The site addressed here on LYR motif-containing protein 9 poses a problem of mixed chemistry. A helical surface bearing arginines and hydrophobic side chains adjoins a short acidic loop, so one antibody Fv must accommodate both signs of charge and a nonpolar patch within a small area.

Target sequence: MAPLPGAELVQRPLQLYRYLLCCCRQLPTQGIQEHYKHAVRQSFRVHADEDNPERIQQIIKRAIEDADWVMNKYRKQH

Starting Fv: VH: EVQLVESGGGLVQPGGSLRLSCAASGFSRRISSMHWVRQAPGKGLEWVAYISTSLGMIYYADSVKGRFTISADTSKNTAYLQMNSLRAEDTAVYYCARERRKDEDGHGGLYYWGQGTLVTVSS VL: DIQMTQSPSSLSASVGDRVTITCRASQSIYDDLAWYQQKPGKAPKLLIYSATNLQSGVPSRFSGSRSGTDFTLTISSLQPEDFATYYCQQYEDHPWTFGQGTKVEIK

Binder residues carry the prefix H: (heavy chain) or L: (light chain), and target residues carry none. Numbering runs sequentially along each chain and follows no antibody convention. All structures and outcomes below are computed predictions, plausible but untested by experiment. Each design is compared with the parent, the best design up to that point, and its mutations are carried forward only where stated.

## Design 1

H:p.Leu55Phe alters a CDR-H2 leucine that rests against Pro13, Phe44 and Ala48. The design comes out behind in the prediction. Phenylalanine keeps these neighbours and adds His47, so lost contacts are not the explanation; the ring may simply be too bulky to sit comfortably.

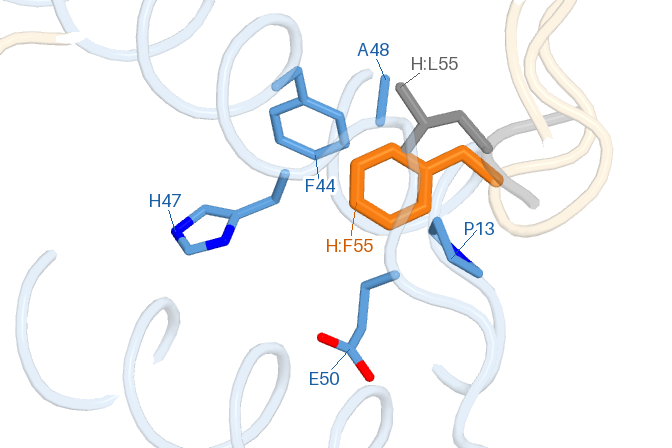
H:p.Leu55Phe near Pro13, Phe44, His47 and Ala48, with the old side chain gray, the new one orange and target residues blue. These views use one predicted model apiece and draw its polar contacts as dashes; the text counts only contacts that most of the models share.

## Design 2

L:p.Tyr91Glu replaces a CDR-L3 tyrosine lying against Arg45. Predicted binding is essentially unchanged. Glutamate retains the packing and adds a salt bridge and a hydrogen bond from its backbone to Arg45, while L:Asp32 bonds to Gln42. The cost of desolvating a carboxylate may cancel these additions.

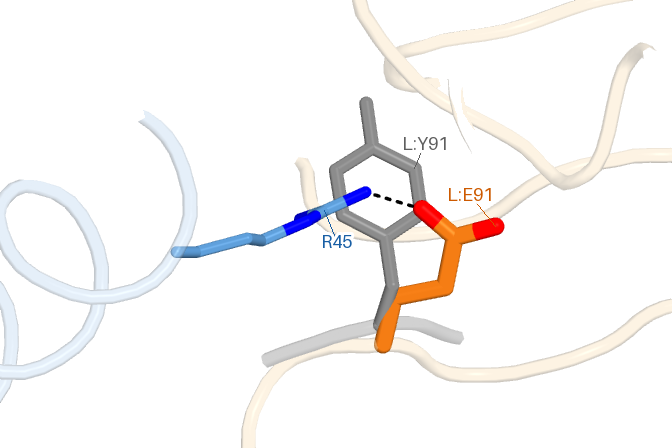
L:p.Tyr91Glu beside Arg45.

## Design 3

H:p.Ser32Leu/L:p.Tyr30Phe changes the first CDR of each chain. H:Ser32 touches Asp49 and bonds to it through its own backbone, while L:Tyr30 meets His38 and hydrogen-bonds to the Glu34 backbone. The result is a predicted gain, and this design becomes the parent.

Leucine preserves the Asp49 contacts and reaches Asp51, which now forms a salt bridge with H:Arg30. H:Ser54 gains contact with Asp49 as H:Arg101 loses its hold there. Phenylalanine stays on His38 without the Glu34 bond. Fuller coverage of the acidic loop may explain the gain, although neither mutation is tested alone.

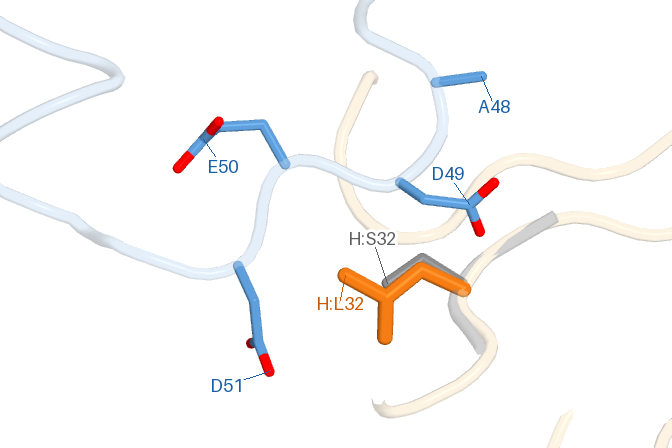
H:p.Ser32Leu beside the loop from Ala48 to Asp51.

## Design 4

In H:p.Ser54Tyr/H:p.Arg101Leu, the original CDR-H2 serine contacts Asp49 and bonds to the Glu50 backbone, whereas the CDR-H3 arginine only grazes Asp49. The pair is predicted to weaken binding greatly. Tyrosine lies against Glu50 and Ile56 without that bond, and leucine remains peripheral. Despite new contacts to Arg45 elsewhere, H:Glu99 stops packing against it, and H:Ser33 and H:Ser52 lose their packing with Ala48. The large ring may disturb the seating of the loop.

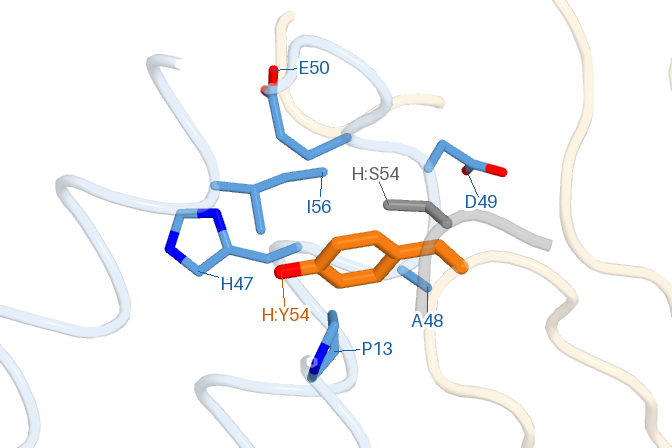
H:p.Ser54Tyr with Ala48, Asp49, Glu50 and Ile56.

## Design 5

H:p.Ser33Tyr enlarges a CDR-H1 serine that touches Ala48 and bonds to Asp49 through both backbone and hydroxyl. A large predicted loss follows. Tyrosine still hydrogen-bonds to Asp49, and H:Arg101 gains a salt bridge there, but the backbone bonds from H:Leu32 and position H:33 disappear, as do the H:Ser52 contacts with Ala48. Close approach to the loop probably requires a small residue.

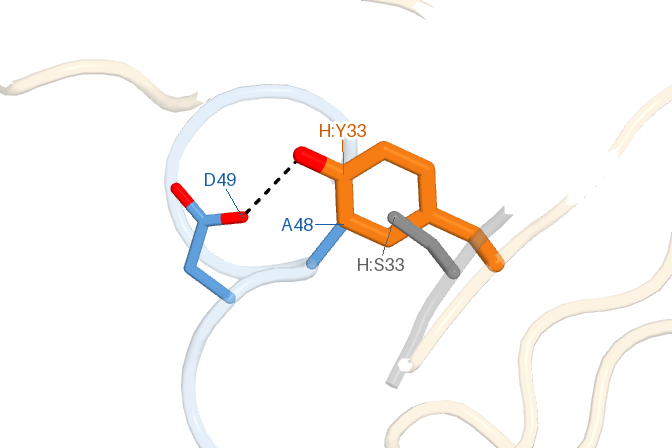
H:p.Ser33Tyr next to Ala48 and Asp49.

## Design 6

H:p.Leu55Thr shortens the leucine that contacts Pro13, Phe44 and Ala48 and, in this parent, shares a backbone hydrogen bond with Leu14. The design comes out ahead in the prediction and is carried forward. Threonine keeps only Phe44, while H:His107 gains contact with Val46. The contacts alone do not explain the gain, but together with the phenylalanine result it suggests that less bulk suits this position.

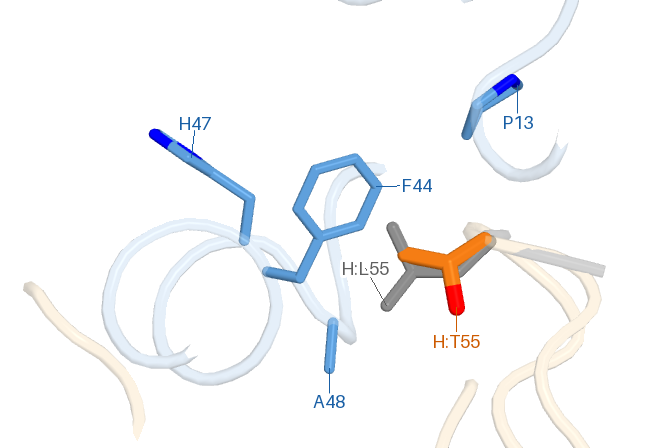
H:p.Leu55Thr among Pro13, Phe44, His47 and Ala48.

## Design 7

H:p.Met57Ile/H:p.Glu99His replaces a CDR-H2 methionine resting on Tyr17 and Phe44 and a CDR-H3 glutamate that lies along Arg45 in a salt bridge. This design is expected to be a weaker binder. Isoleucine retains both aromatic partners, but histidine scarcely reaches Arg45. The missing charge pair is the likelier cause, and new hydrogen bonds elsewhere to Leu14, Tyr17 and Arg45 apparently do not compensate.

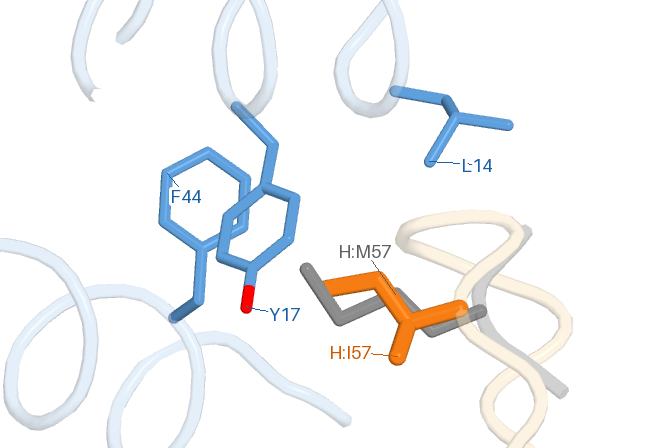
H:p.Met57Ile with Leu14, Tyr17 and Phe44.

## Design 8

H:p.Ser54Arg/H:p.Thr55Val changes the serine that meets Asp49 and the Glu50 backbone, along with the threonine on Phe44. The predicted loss is large. Arginine contacts Ile56 instead, and valine touches Pro13 and Phe44. As in design 4, the Glu50 bond disappears and H:Ser33 and H:Ser52 no longer pack against Ala48, which points to bulk at H:54 without excluding an effect of valine.

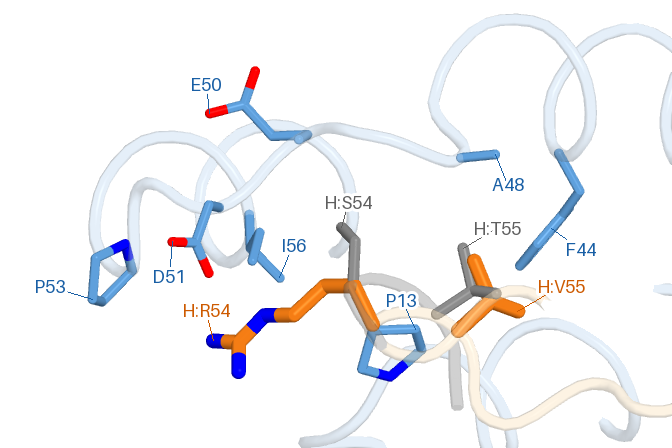
H:p.Ser54Arg/H:p.Thr55Val with Pro13, Phe44, Glu50 and Ile56.

## Design 9

H:p.Ser33His puts an imidazole in place of the serine that touches Ala48 and bonds to Asp49. The mutation is predicted to weaken binding severely. No reliable bound arrangement emerges, so new contacts cannot be assigned. Like tyrosine, histidine is probably too large here.

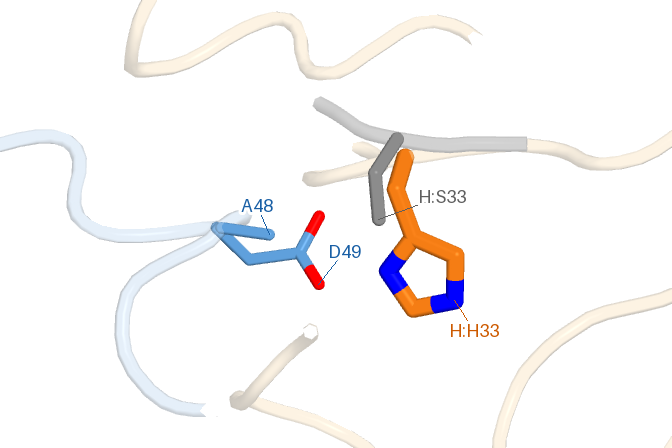
H:p.Ser33His overlaid on the parent's pose, with Ala48 and Asp49.

## Design 10

H:p.Leu32Asp exchanges the leucine that covers Asp49 and Asp51 and bonds to Asp49 through its backbone. The design falls far behind in the prediction. Its placement on the target is uncertain, but repulsion between the new carboxylate and the acidic loop is a reasonable inference.

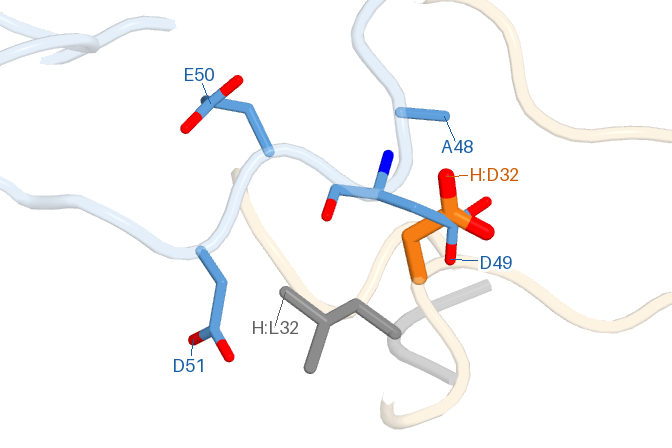
H:p.Leu32Asp superimposed on the parent's pose, near Asp49 and Asp51.

## Design 11

H:p.Arg30Glu/H:p.Met57Asn/H:p.Tyr59Phe/H:p.Lys102Ile spans all the heavy-chain CDRs. In the parent, H:Arg30 pairs with Asp51, H:Met57 lies on Tyr17 and Phe44, H:Tyr59 brushes Tyr17, and H:Lys102 touches Val46. A much weaker binder is expected, and the complex cannot be modelled with confidence. Charge reversal beside Asp51 and a polar amide on the aromatic patch are both plausible causes, but the four effects cannot be separated.

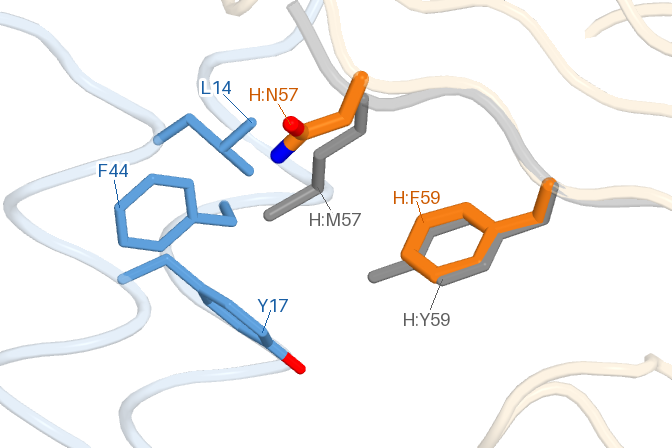
H:p.Met57Asn/H:p.Tyr59Phe overlaid on the parent's pose, with Leu14, Tyr17 and Phe44.

## Design 12

L:p.Asp32Ser removes a CDR-L1 carboxylate in marginal contact with His38, Gln42 and Arg45. The design is about level with the parent in the prediction and is not retained. Serine hydrogen-bonds to Gln42, while H:Thr55 reaches Pro13 and H:Lys102 reaches His47. These additions may merely offset the removal of a negative charge near Arg45.

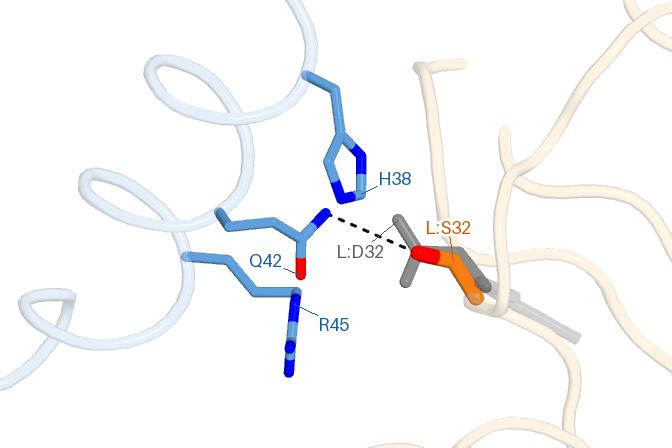
L:p.Asp32Ser with His38, Gln42 and Arg45.

## Design 13

H:p.Leu32Pro/H:p.Glu99Ala/H:p.Lys102Arg/H:p.Gly108Asp alters the leucine on Asp49 and Asp51, the glutamate paired with Arg45, the lysine on Val46 and a glycine at the fringe of Arg45. The outcome is a large predicted loss, with no dependable structure of the complex. Proline lacks the backbone NH needed to donate a bond to Asp49, and alanine cannot form a salt bridge, so either could contribute.

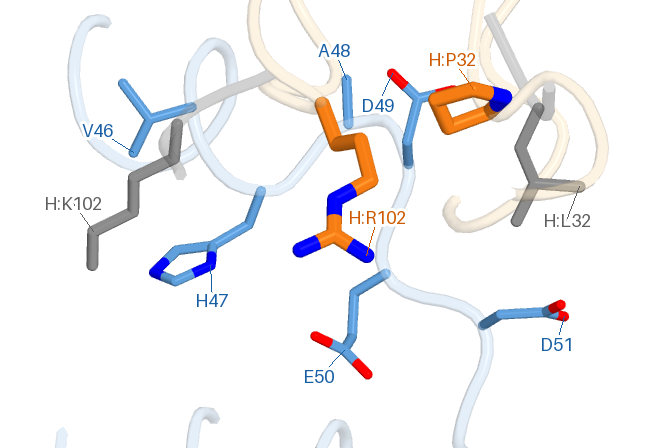
H:p.Leu32Pro/H:p.Lys102Arg placed on the parent's pose, beside Val46 through Asp51.

## Design 14

H:p.Arg98His/L:p.Tyr91Gln/L:p.Asp93Tyr/L:p.His94Phe changes the third CDR of each chain. H:Arg98 forms a salt bridge with Asp49, L:Tyr91 lies against Arg45, L:Asp93 packs and pairs with Arg41, and L:His94 has no persistent partner. The combination is predicted to strengthen binding and becomes the parent.

Glutamine bonds to Arg45 through both backbone and side chain, and tyrosine rests against Arg41. L:Asp32 and L:Glu92 gain hydrogen bonds to Gln42. H:His98 hardly meets Asp49, and L:Phe94 makes no lasting contact. The richer polar network around Gln42 and Arg45 may outweigh the lost salt bridges, though no single mutation can be credited.

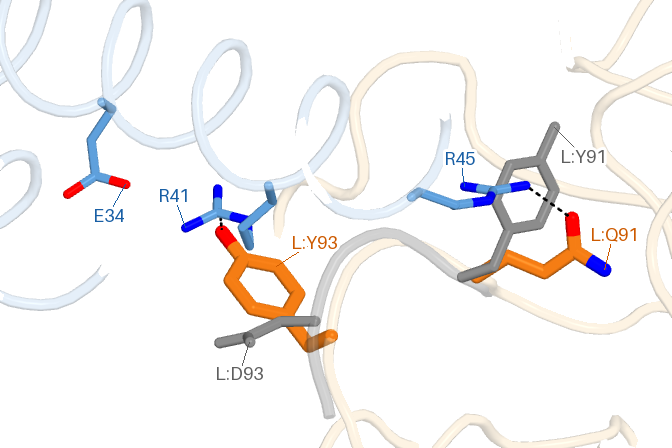
L:p.Asp93Tyr/L:p.Tyr91Gln with Glu34, Arg41 and Arg45.

## Design 15

H:p.Met57Tyr/H:p.His98Tyr/H:p.Glu99Gln/L:p.Glu92Tyr replaces the methionine on Tyr17 and Phe44, the histidine near Asp49 and two glutamates. H:Glu99 pairs with Arg45, while L:Glu92 pairs with Arg41 and bonds to His38 and Gln42. The design comes out far behind in the prediction, and its binding mode is unresolved. Neutralizing both acids opposite the target's arginines is a likely cause, perhaps compounded by aromatic bulk.

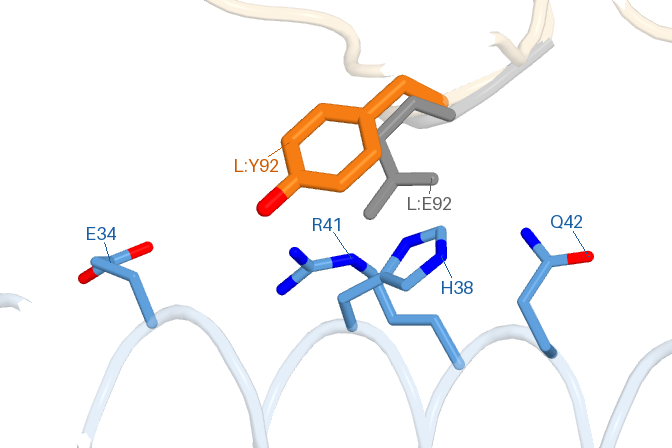
L:p.Glu92Tyr overlaid on the parent's pose, with His38, Arg41 and Gln42.

## Design 16

H:p.Lys102Ile/H:p.Gly108Arg affects two CDR-H3 residues that have no consistent target contact in this parent. Binding is predicted to weaken sharply, and no trustworthy complex results. Direct contacts do not explain this. Replacing glycine might reshape CDR-H3, or the new arginine might be repelled by Arg45.

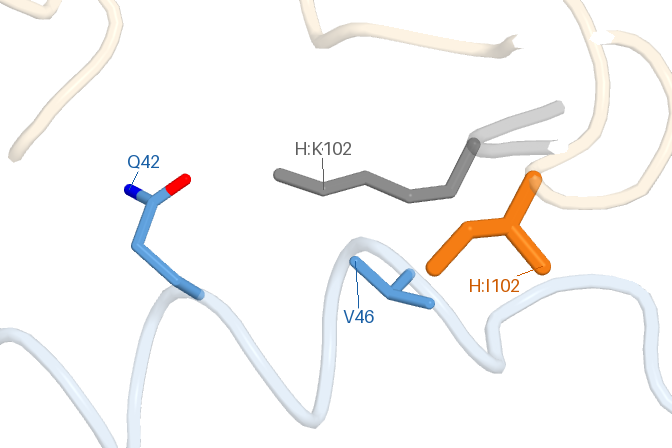
H:p.Lys102Ile superimposed on the parent's pose, near Gln42 and Val46.

## Design 17

H:p.Glu99His/H:p.Lys102Arg exchanges the glutamate paired with Arg45 and a lysine without a stable partner. The design is expected to be a far weaker binder and cannot be positioned reliably. Every design that replaces H:Glu99 shows a predicted loss, which implicates its salt bridge, although each also carries other mutations.

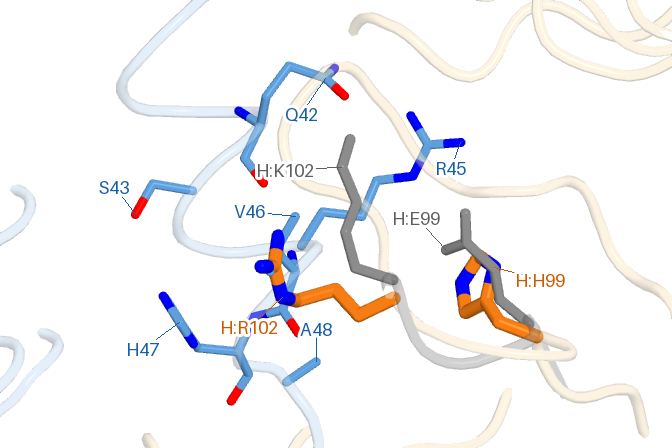
H:p.Glu99His/H:p.Lys102Arg placed on the parent's pose, with Gln42, Arg45 and Val46.

## Design 18

H:p.Ser54His changes only the serine that touches Asp49 and bonds to the Glu50 backbone. The result is a large predicted loss. Histidine lies against Glu50 and Ile56 without the bond, H:Ser52 loses its packing with Ala48, and L:Gln91 loses its side-chain bond to Arg45. This isolated mutation supports the inference from tyrosine and arginine that a small hydrogen-bonding residue fits best.

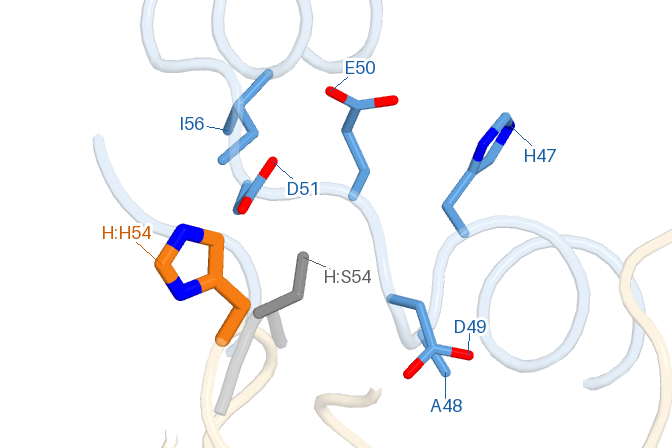
H:p.Ser54His with Ala48, Asp49, Glu50 and Ile56.

## Final design and site preferences

The best design overall is design 14, which accumulates H:p.Ser32Leu/H:p.Leu55Thr/H:p.Arg98His/L:p.Tyr30Phe/L:p.Tyr91Gln/L:p.Asp93Tyr/L:p.His94Phe. It is expected to be a much stronger binder than the starting Fv, and its interface is modelled with confidence.

Final Fv: VH: EVQLVESGGGLVQPGGSLRLSCAASGFSRRILSMHWVRQAPGKGLEWVAYISTSTGMIYYADSVKGRFTISADTSKNTAYLQMNSLRAEDTAVYYCAHERRKDEDGHGGLYYWGQGTLVTVSS VL: DIQMTQSPSSLSASVGDRVTITCRASQSIFDDLAWYQQKPGKAPKLLIYSATNLQSGVPSRFSGSRSGTDFTLTISSLQPEDFATYYCQQQEYFPWTFGQGTKVEIK

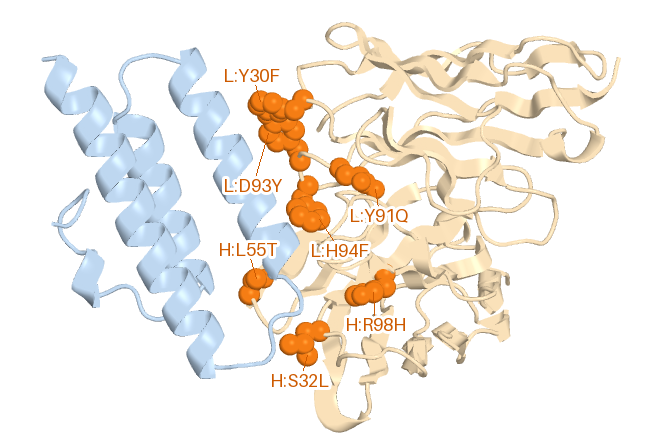
The final complex, with the target pale blue, the binder pale orange and side chains that differ from the start as orange spheres.

At the acidic loop, the predictions favor close hydrogen bonding by small residues. Serines at H:33, H:52 and H:54 engage Asp49 and the backbones of Ala48 and Glu50, while leucine at H:32 covers Asp49 and Asp51 and H:Arg30 pairs with Asp51. On the neighbouring nonpolar patch, they favor a compact threonine at H:55 against Phe44, with hydrophobic H:Met57 spanning Tyr17 and Phe44.

Along the arginine-bearing helix, the preferred arrangement keeps acids at H:99 and L:92 opposite Arg45 and Arg41. L:Gln91 and L:Asp32 add polar contacts at more tolerant positions, and the aromatic rings of L:Phe30, L:Tyr93 and L:Trp96 lie against His38, Arg41 and Arg45, respectively.

The predictions disfavor large side chains at H:33 and H:54, phenylalanine at H:55 and negative charge at H:32. Less directly, since the evidence comes from combined mutations, they also argue against removing the acids at H:99 and L:92 or altering H:Lys102 and H:Gly108.